Fitting an antibody to the ribonuclease P protein

The site on the ribonuclease P protein component of Thermoanaerobacter pseudethanolicus posed a mixed chemical problem. Lysines and arginines lay among aromatic rings and small hydrophobic side chains, so a binder had to cover greasy surface without stranding charges away from water.

Target sequence: MRRKIVKIKKSYEFKKVYSNGKSVANQFVVMYYMENNLGFNRVGYSVSKKIGKSVVRNRVRRLLHESFRLLDIEIKTGFDIIFVARGKIVEADFHTLKNSMRKLIMKTPLYAGNEK

Starting antibody Fv: VH: EVQLVESGGGLVQPGGSLRLSCAASGFTFSDYVMNWVRQAPGKGLEWVGEILNDGDSPTTHYAESVKGRFTISRDDSKNSLYLQMNSLKTEDTAVYYCARLYVPGINGDDEDELKSPWGQGTTVTVSS VL: DIVMTQTPLSLSVTPGQPASISCKSSQSVGIDELLDFLNWVLQKPGQSPQRLIYEGSNRDSGVPDRFSGSGSGTDFTLKISRVEAEDVGVYYCMQNKKRPTFGQGTKLEIK

Co-folded model of the target and the binder:
Amino acid sequence: MRRKIVKIKKSYEFKKVYSNGKSVANQFVVMYYMENNLGFNRVGYSVSKKIGKSVVRNRVRRLLHESFRLLDIEIKTGFDIIFVARGKIVEADFHTLKNSMRKLIMKTPLYAGNEK
Amino acid sequence: EVQLVESGGGLVQPGGSLRLSCAASGFTFSDYVMNWVRQAPGKGLEWVGEILNDGDSPTTHYAESVKGRFTISRDDSKNSLYLQMNSLKTEDTAVYYCARLYVPGINGDDEDELKSPWGQGTTVTVSS
Amino acid sequence: DIVMTQTPLSLSVTPGQPASISCKSSQSVGIDELLDFLNWVLQKPGQSPQRLIYEGSNRDSGVPDRFSGSGSGTDFTLKISRVEAEDVGVYYCMQNKKRPTFGQGTKLEIK
């Protein structure tokens, strides 16, 4: 099933999530999330220059985007979500990151899969 | 090519009013929180207030020193930021700058080319 | 509000010598040491402010590599490895994690 992705675009949207949202982390990412009351999810990716050169950062951004888009779990709607890349993410491949992201999300109210 | 240009400064008596404008170009103005920052003669930079881009009645925040007297507004269709200053005091004498302040995650990796612009400033003098 | 405290407030430096400016915040202005909402701004004499450093350590385009930013969380440092005459001005740290706030400024002069 294809997950529709809406990206966070406005500066206040990022600032609100960083300032008021909740976070959870693993070795690859810090994930911020906050209810948005829009009826759909928006996602942002933050990849600092400290992560690497432009080519590396673009690869990381693509991995984050594709991992989230292709997650095989149900995610609740109505959230703004920001993934902040950590240094170790440069060592991750797609399957490792996707599995890591799934486990991270399942620890949060974003996870809708308590249903059978 | 990113520019912010302030205007509307001048000499005004205490208790008077003045409206400053800031014309923006070279970036998608409606995507950004905008700020007013001022600098009194011989002093440091002081944040005056911000206006978010969160809807038709944008959220604003102000420094305590100007709260209740200053009002920030924006017109995204004209790429313009405004500062209405009422009940002016001599301590409001300053150069006023509009500024776009950096927020991580906007425009992705290509942010190296995107400046965080400050305008050239417009001078407000409050004197009897 | 997050209070930004700079030290020193004034520096007088012989050309070619290093300079160092400290900025401390009353609360963390960062995320995980990789994402800092800390900027360094220079105001040269008679000019408007211009950003030098964003995210604590990233130089803007056109800023010489003798400028370096370091630190994280609550403690940040701007260093100039060899001061030149054109580096004269007032240096401000500022944060934009919460309501923007500035340090007091550090005036850099040439001896």

H: and L: mark the antibody's heavy and light chains, each numbered sequentially, while target residues have no prefix. All structures and binding outcomes here were computer predictions, not measurements. Each trial applied one or two swaps to the baseline, the best design so far.

Trial 1. H:Gly105→Met replaced a CDR-H3 glycine that grazed Phe14, Tyr45 and Ser46. The swap was predicted to be neutral and was not kept. Methionine lay against Lys10, Ser11 and Phe14, but CDR-H1 lost hydrogen bonds to Ser11, perhaps cancelling the gain.

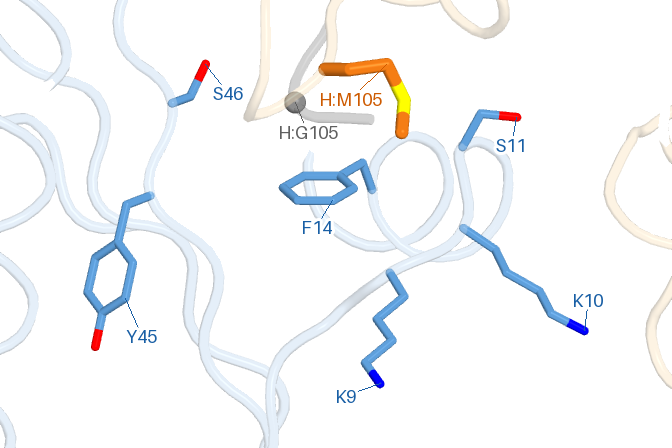
H:Gly105→Met near Lys10, Ser11 and Phe14, with the old residue gray, the new orange and the target blue. In every panel, a dashed line is a polar contact in that particular model; a bond that most other predictions lack is treated as absent in the text.

Trial 2. H:Ile106→Glu/L:Asp36→Leu changed a CDR-H3 residue touching Lys10, Ser11 and Phe14, and a CDR-L1 acid paired with Lys50. The pair was predicted to be deleterious. Glutamate kept only Phe14 and leucine found no lasting partner, so the lost salt bridge was a plausible cost.

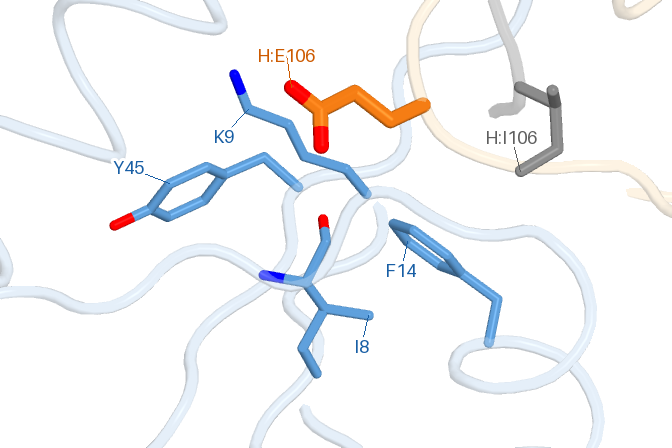
H:Ile106→Glu near Phe14 and Tyr45, with the old binder overlaid on the new pose.

Trial 3. H:Asp31→Gln altered a CDR-H1 residue hydrogen-bonded to Ser11. The prediction was neutral, leaving the baseline unchanged. In a shifted pose, glutamine bonded to Lys10 and Tyr12, apparently an even trade.

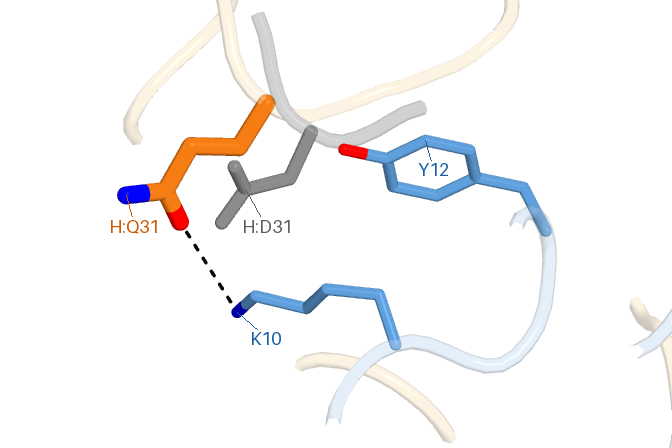
H:Asp31→Gln near Lys10 and Tyr12, old binder overlaid.

Trial 4. H:Asp109→Gln/H:Asp112→Gly removed two CDR-H3 acids, the first paired with Arg57 and Arg61, the second with Lys49. Predicted to be neutral, the pair was set aside. Both replacements hardly reached the target, but new contacts from H:Asn107 to Lys7, Ile8 and Phe14 may have compensated.

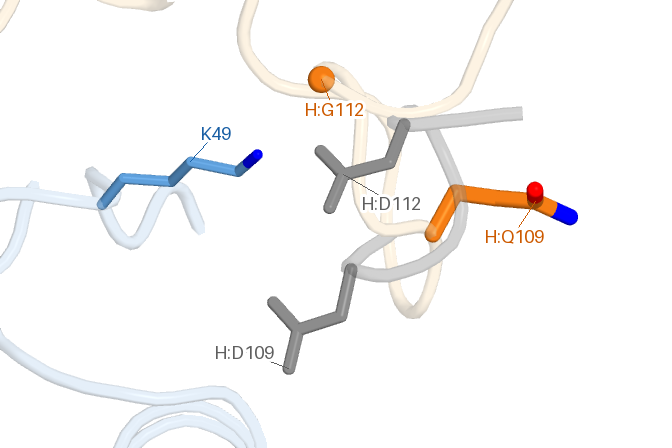
H:Asp109→Gln/H:Asp112→Gly with Lys49, old binder overlaid.

Trial 5. H:Val33→Phe/H:Gly105→Ile enlarged a CDR-H1 valine contacting Ser11 and Tyr12, and the glycine near Phe14. The predicted effect was probably deleterious. Phenylalanine met Tyr12 and Lys15, and isoleucine met Ser11 and Phe14, but the pose moved, suggesting that the combined bulk fitted awkwardly.

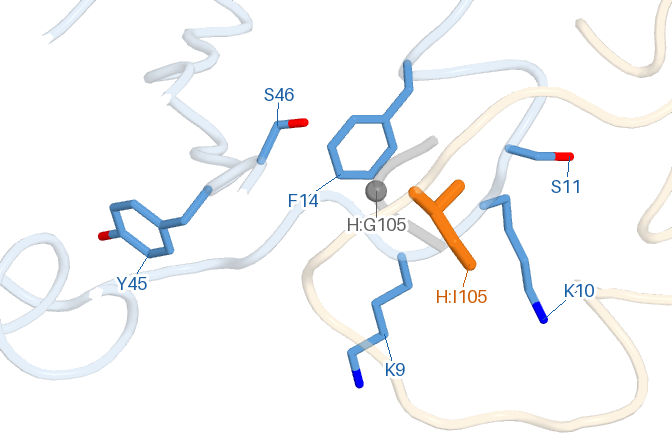
H:Gly105→Ile beside Ser11 and Phe14.

Trial 6. H:Gly105→Trp put the largest side chain where glycine had skimmed Phe14, Tyr45 and Ser46. It was predicted to be neutral, and the baseline stood. Tryptophan covered Lys9, Lys10, Ser11 and Phe14, but as with methionine, lost CDR-H1 bonds to Ser11 may have offset the packing.

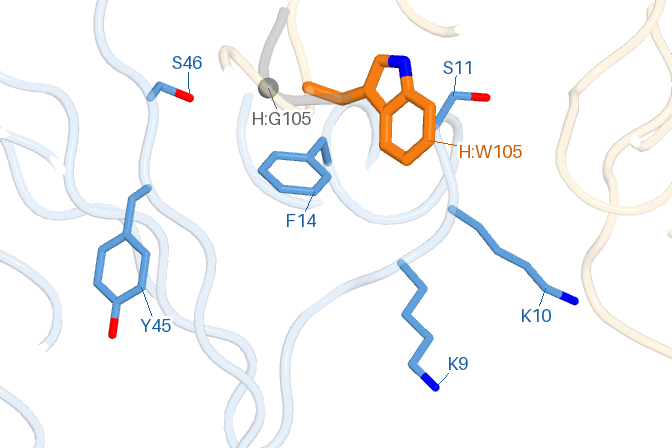
H:Gly105→Trp beside Lys9, Lys10, Ser11 and Phe14.

Trial 7. H:Leu52→Trp/L:Ser57→Glu changed a CDR-H2 leucine resting on Tyr12 and a CDR-L2 serine brushing Lys50. The prediction was neutral, so neither stayed. Tryptophan reached Lys15 and Lys16 and glutamate touched Lys50, but the shifted pose shed bonds to Ser11, seemingly exchanging one foothold for another.

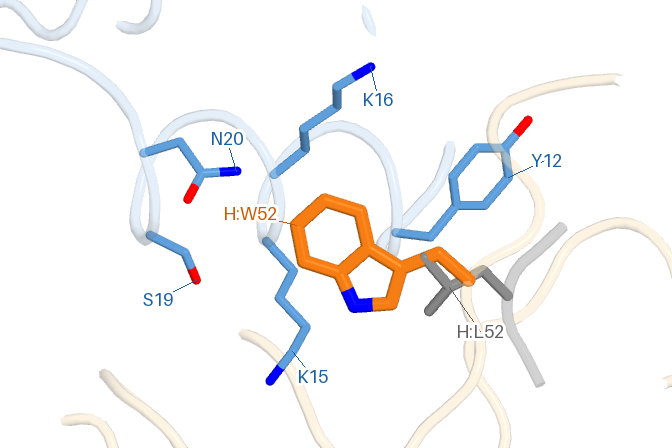
H:Leu52→Trp near Tyr12, Lys15 and Lys16.

Trial 8. L:Leu35→Thr/L:Phe37→Val shrank two CDR-L1 residues lying against Tyr18, the leucine also touching Val84. The pair was predicted to be beneficial and became the baseline. Threonine only grazed Ser48 and valine made no stable contact, while CDR-H1 gained packing on Lys10, Ser11 and Lys15. Less bulk may have let the antibody settle better, though neither swap could be credited alone.

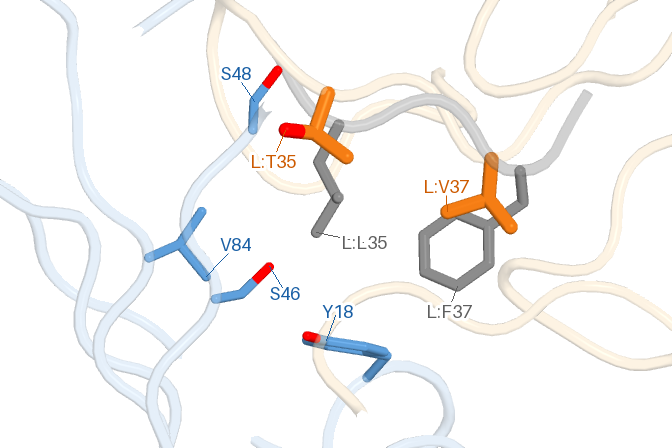
L:Leu35→Thr/L:Phe37→Val near Tyr18, Ser48 and Val84.

Trial 9. H:Val103→Glu/L:Glu33→Trp replaced a CDR-H3 valine nestled against Phe14, Lys15 and Tyr18, and a CDR-L1 acid bonded to Arg86 and Gly87. A strongly deleterious effect was predicted. The pose shifted, glutamate kept only Lys15, and tryptophan moved to Ser23, Ala25 and Val30. Losing either the aromatic packing or the Arg86 salt bridge could have been responsible.

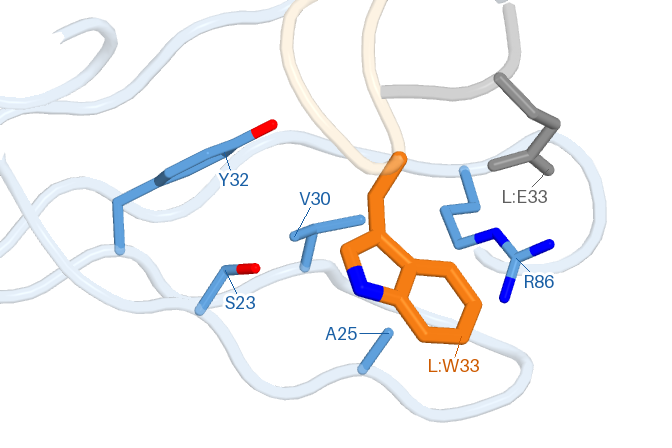
L:Glu33→Trp near Ser23, Val30 and Arg86, old binder overlaid.

Trial 10. H:Gly105→Ser/L:Ile31→Leu altered the glycine near Phe14 and Ser46, and a CDR-L1 isoleucine against Tyr18, Tyr32 and Val84. Together they were predicted to be deleterious, with some doubt. Serine touched Ser11 and Phe14 and bonded to Ser46, while leucine lacked the Val84 contact. CDR-H1 also lost contacts with Ser11, possibly displaced by the serine.

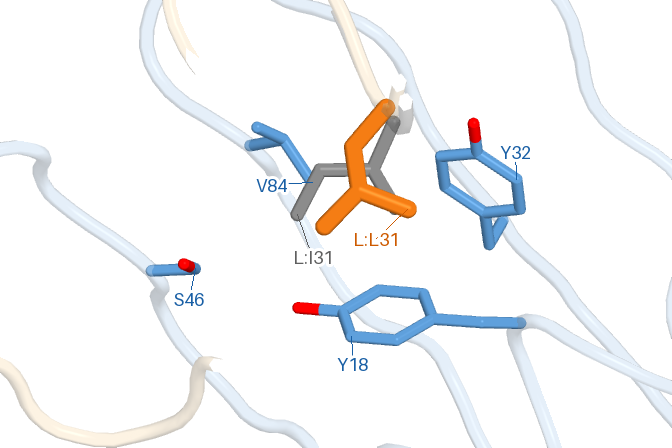
L:Ile31→Leu near Tyr18, Tyr32 and Val84.

Trial 11. L:Glu55→Lys reversed the charge of a CDR-L2 residue hydrogen-bonded to Ser48 and Lys50. It was predicted to be highly deleterious. No reliable pose emerged, although repulsion from Lys49 and Lys50 was a reasonable guess at the cause.

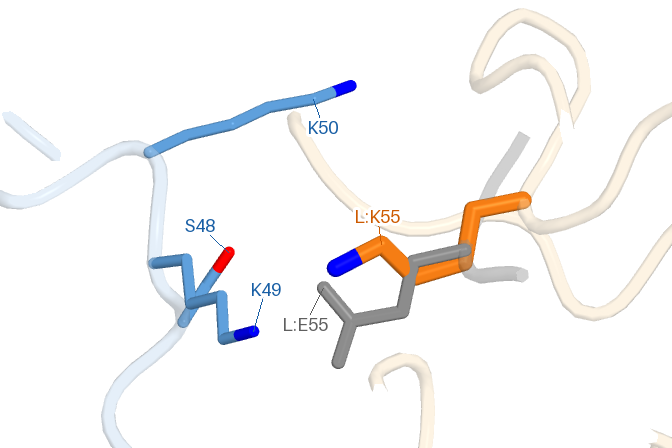
L:Glu55→Lys with Ser48, Lys49 and Lys50.

Trial 12. H:Asp31→Gln/L:Leu34→Glu changed the aspartate contacting Lys10 and Ser11, and a CDR-L1 leucine against Ile51 and Arg86. The prediction was sharply deleterious. Glutamine had no steady partner, and glutamate retained just a backbone hydrogen bond with Lys50. Since the glutamine swap had been neutral on the earlier baseline, suspicion fell on the lost leucine, without proof.

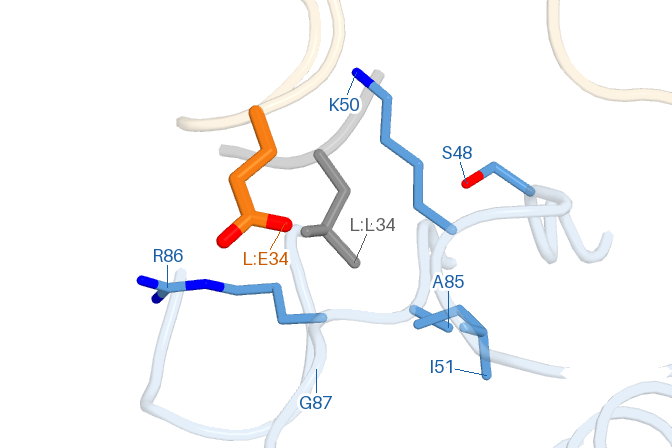
L:Leu34→Glu near Lys50, Ile51 and Arg86.

Trial 13. H:Pro104→Glu/H:Gly108→Asp added acids to CDR-H3, where proline held Tyr18 by packing and a backbone hydrogen bond, and glycine skimmed Arg61. This was predicted to be strongly deleterious. Aspartate formed salt bridges with Arg57 and Arg61, but glutamate scarcely reached Tyr18. That loss, or a changed loop shape, may have outweighed the new charge pairs.

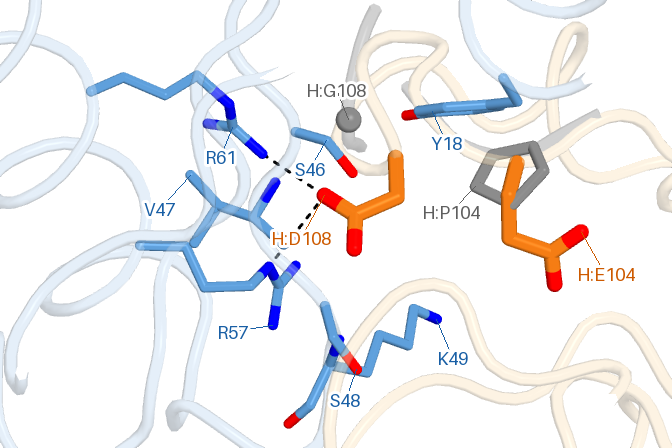
H:Pro104→Glu/H:Gly108→Asp near Tyr18, Arg57 and Arg61.

Trial 14. H:Val103→Tyr/L:Thr35→Ser enlarged the valine against Phe14, Lys15 and Tyr18 and trimmed the threonine near Ser48. A large deleterious effect was predicted. There was no trustworthy pose to explain it, but tyrosine may have been too big for the valine's niche.

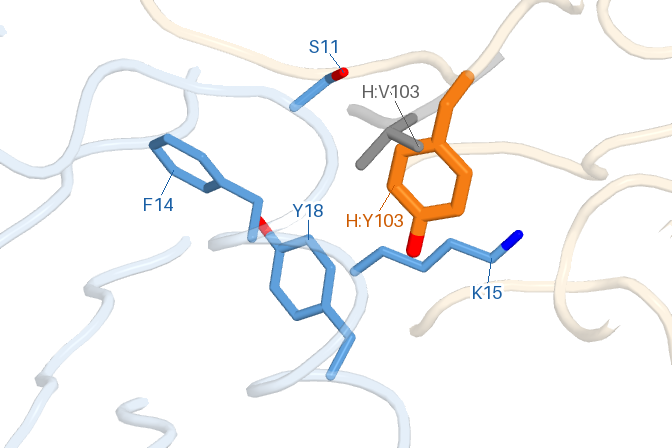
H:Val103→Tyr with Phe14, Lys15 and Tyr18.

Trial 15. H:Asp109→Tyr replaced the acid paired with Arg57. The swap was predicted to be severely deleterious. Tyrosine lay against Ser48 and Lys49 instead, and CDR-H1 lost contacts with Ser11 and Lys15. Glutamine had been tolerated in trial 4, so the ring's bulk or the newer baseline probably mattered beyond the lost charge.

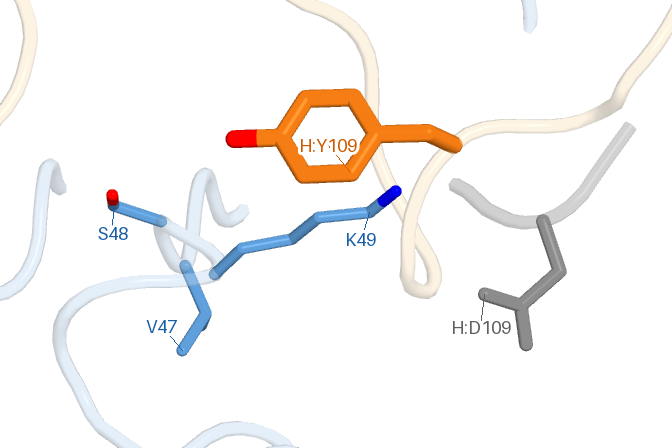
H:Asp109→Tyr near Ser48 and Lys49, old binder overlaid.

Trial 16. H:Ile106→Glu, now alone, replaced the isoleucine touching Ser11 and Phe14. Predicted to be beneficial, it joined the baseline. Glutamate hydrogen-bonded to Ser11, and H:Asp31 and H:Gly108 gained backbone bonds with Tyr12 and Arg61, respectively. A polar group seemed to suit this lysine-flanked spot, suggesting that trial 2 had suffered from its partner swap or its different baseline.

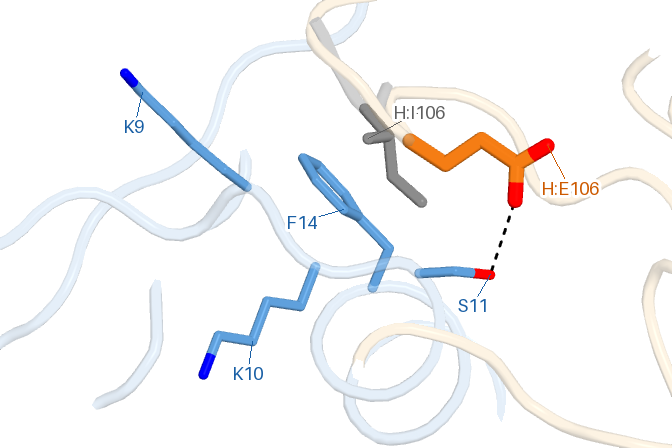
H:Ile106→Glu near Lys10, Ser11 and Phe14.

Trial 17. L:Ile31→Leu moved a methyl branch in the residue contacting Tyr18, Tyr32 and Val84. The prediction was beneficial, and the swap was carried forward. Leucine kept those partners, while L:Asp32 gained packing on Arg86 and L:Asp36 a salt bridge to Lys50, though H:Glu50 lost its bridge to Lys15. CDR-L1 may have seated better than in trial 10, which had a second swap and an older baseline.

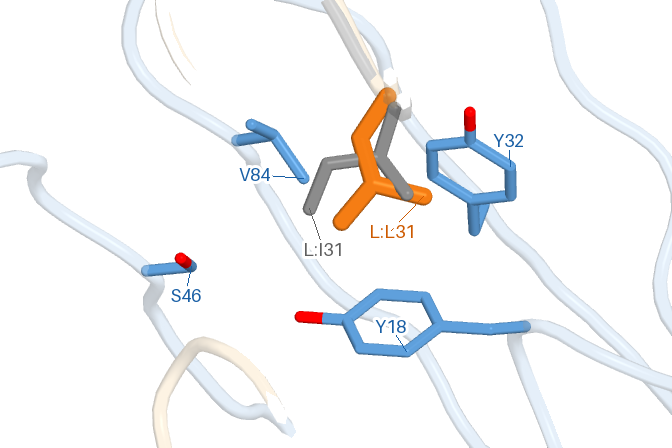
L:Ile31→Leu beside Tyr18, Tyr32 and Val84.

Trial 18. L:Leu34→Glu put an acid where leucine leaned on Lys50 and Ile51. It was predicted to be strongly deleterious. Glutamate kept the backbone bond with Lys50 and reached Arg86 and Gly87, but left Ile51, and L:Leu31 lost Val84. As in trial 12, hydrophobic packing appeared more valuable here than complementary charge.

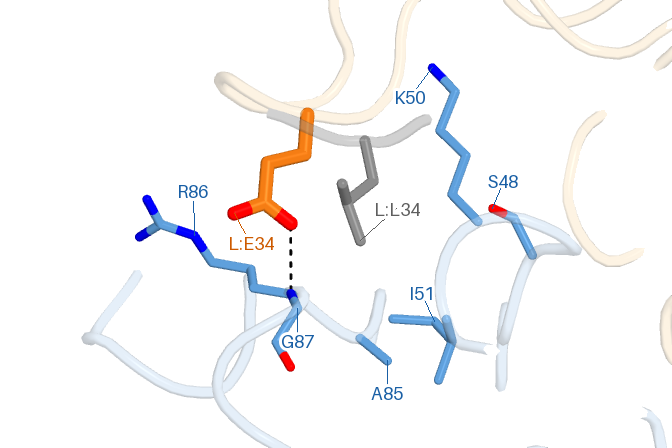
L:Leu34→Glu near Lys50, Ile51, Arg86 and Gly87.

The best design came from trial 17. It carried H:Ile106→Glu/L:Ile31→Leu/L:Leu35→Thr/L:Phe37→Val and was predicted to bind far better than the start, with a confidently modelled interface.

Final sequence: VH: EVQLVESGGGLVQPGGSLRLSCAASGFTFSDYVMNWVRQAPGKGLEWVGEILNDGDSPTTHYAESVKGRFTISRDDSKNSLYLQMNSLKTEDTAVYYCARLYVPGENGDDEDELKSPWGQGTTVTVSS VL: DIVMTQTPLSLSVTPGQPASISCKSSQSVGLDELTDVLNWVLQKPGQSPQRLIYEGSNRDSGVPDRFSGSGSGTDFTLKISRVEAEDVGVYYCMQNKKRPTFGQGTKLEIK

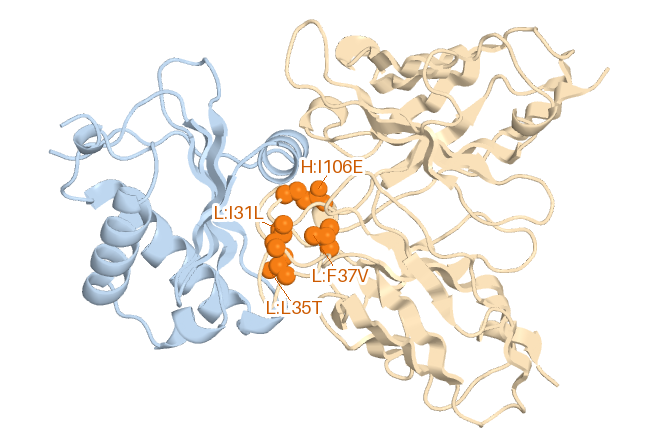
The final complex, with the target pale blue, the binder pale orange and the changed side chains as orange spheres.

For this target, the predictions favored medium-sized nonpolar side chains on the hydrophobic patches: H:Val103 and H:Pro104 against Tyr18, L:Leu31 among Tyr18, Tyr32 and Val84, and L:Leu34 on Ile51. They also preferred the smaller pair L:Thr35 and L:Val37 nearby. Around that core, they favored acids with specific partners: H:Glu106 with Ser11, H:Asp109 with Arg57 and Arg61, L:Glu33 with Arg86, L:Asp36 with Lys50 and L:Glu55 with Ser48.

They disfavored lysine at L:55, glutamate at L:34 and tyrosine at H:109, along with the paired swaps that disturbed H:103 or H:104. Extra bulk at H:105 brought no predicted gain. Even on this basic surface, negative charge was favored only where it left the core packing intact.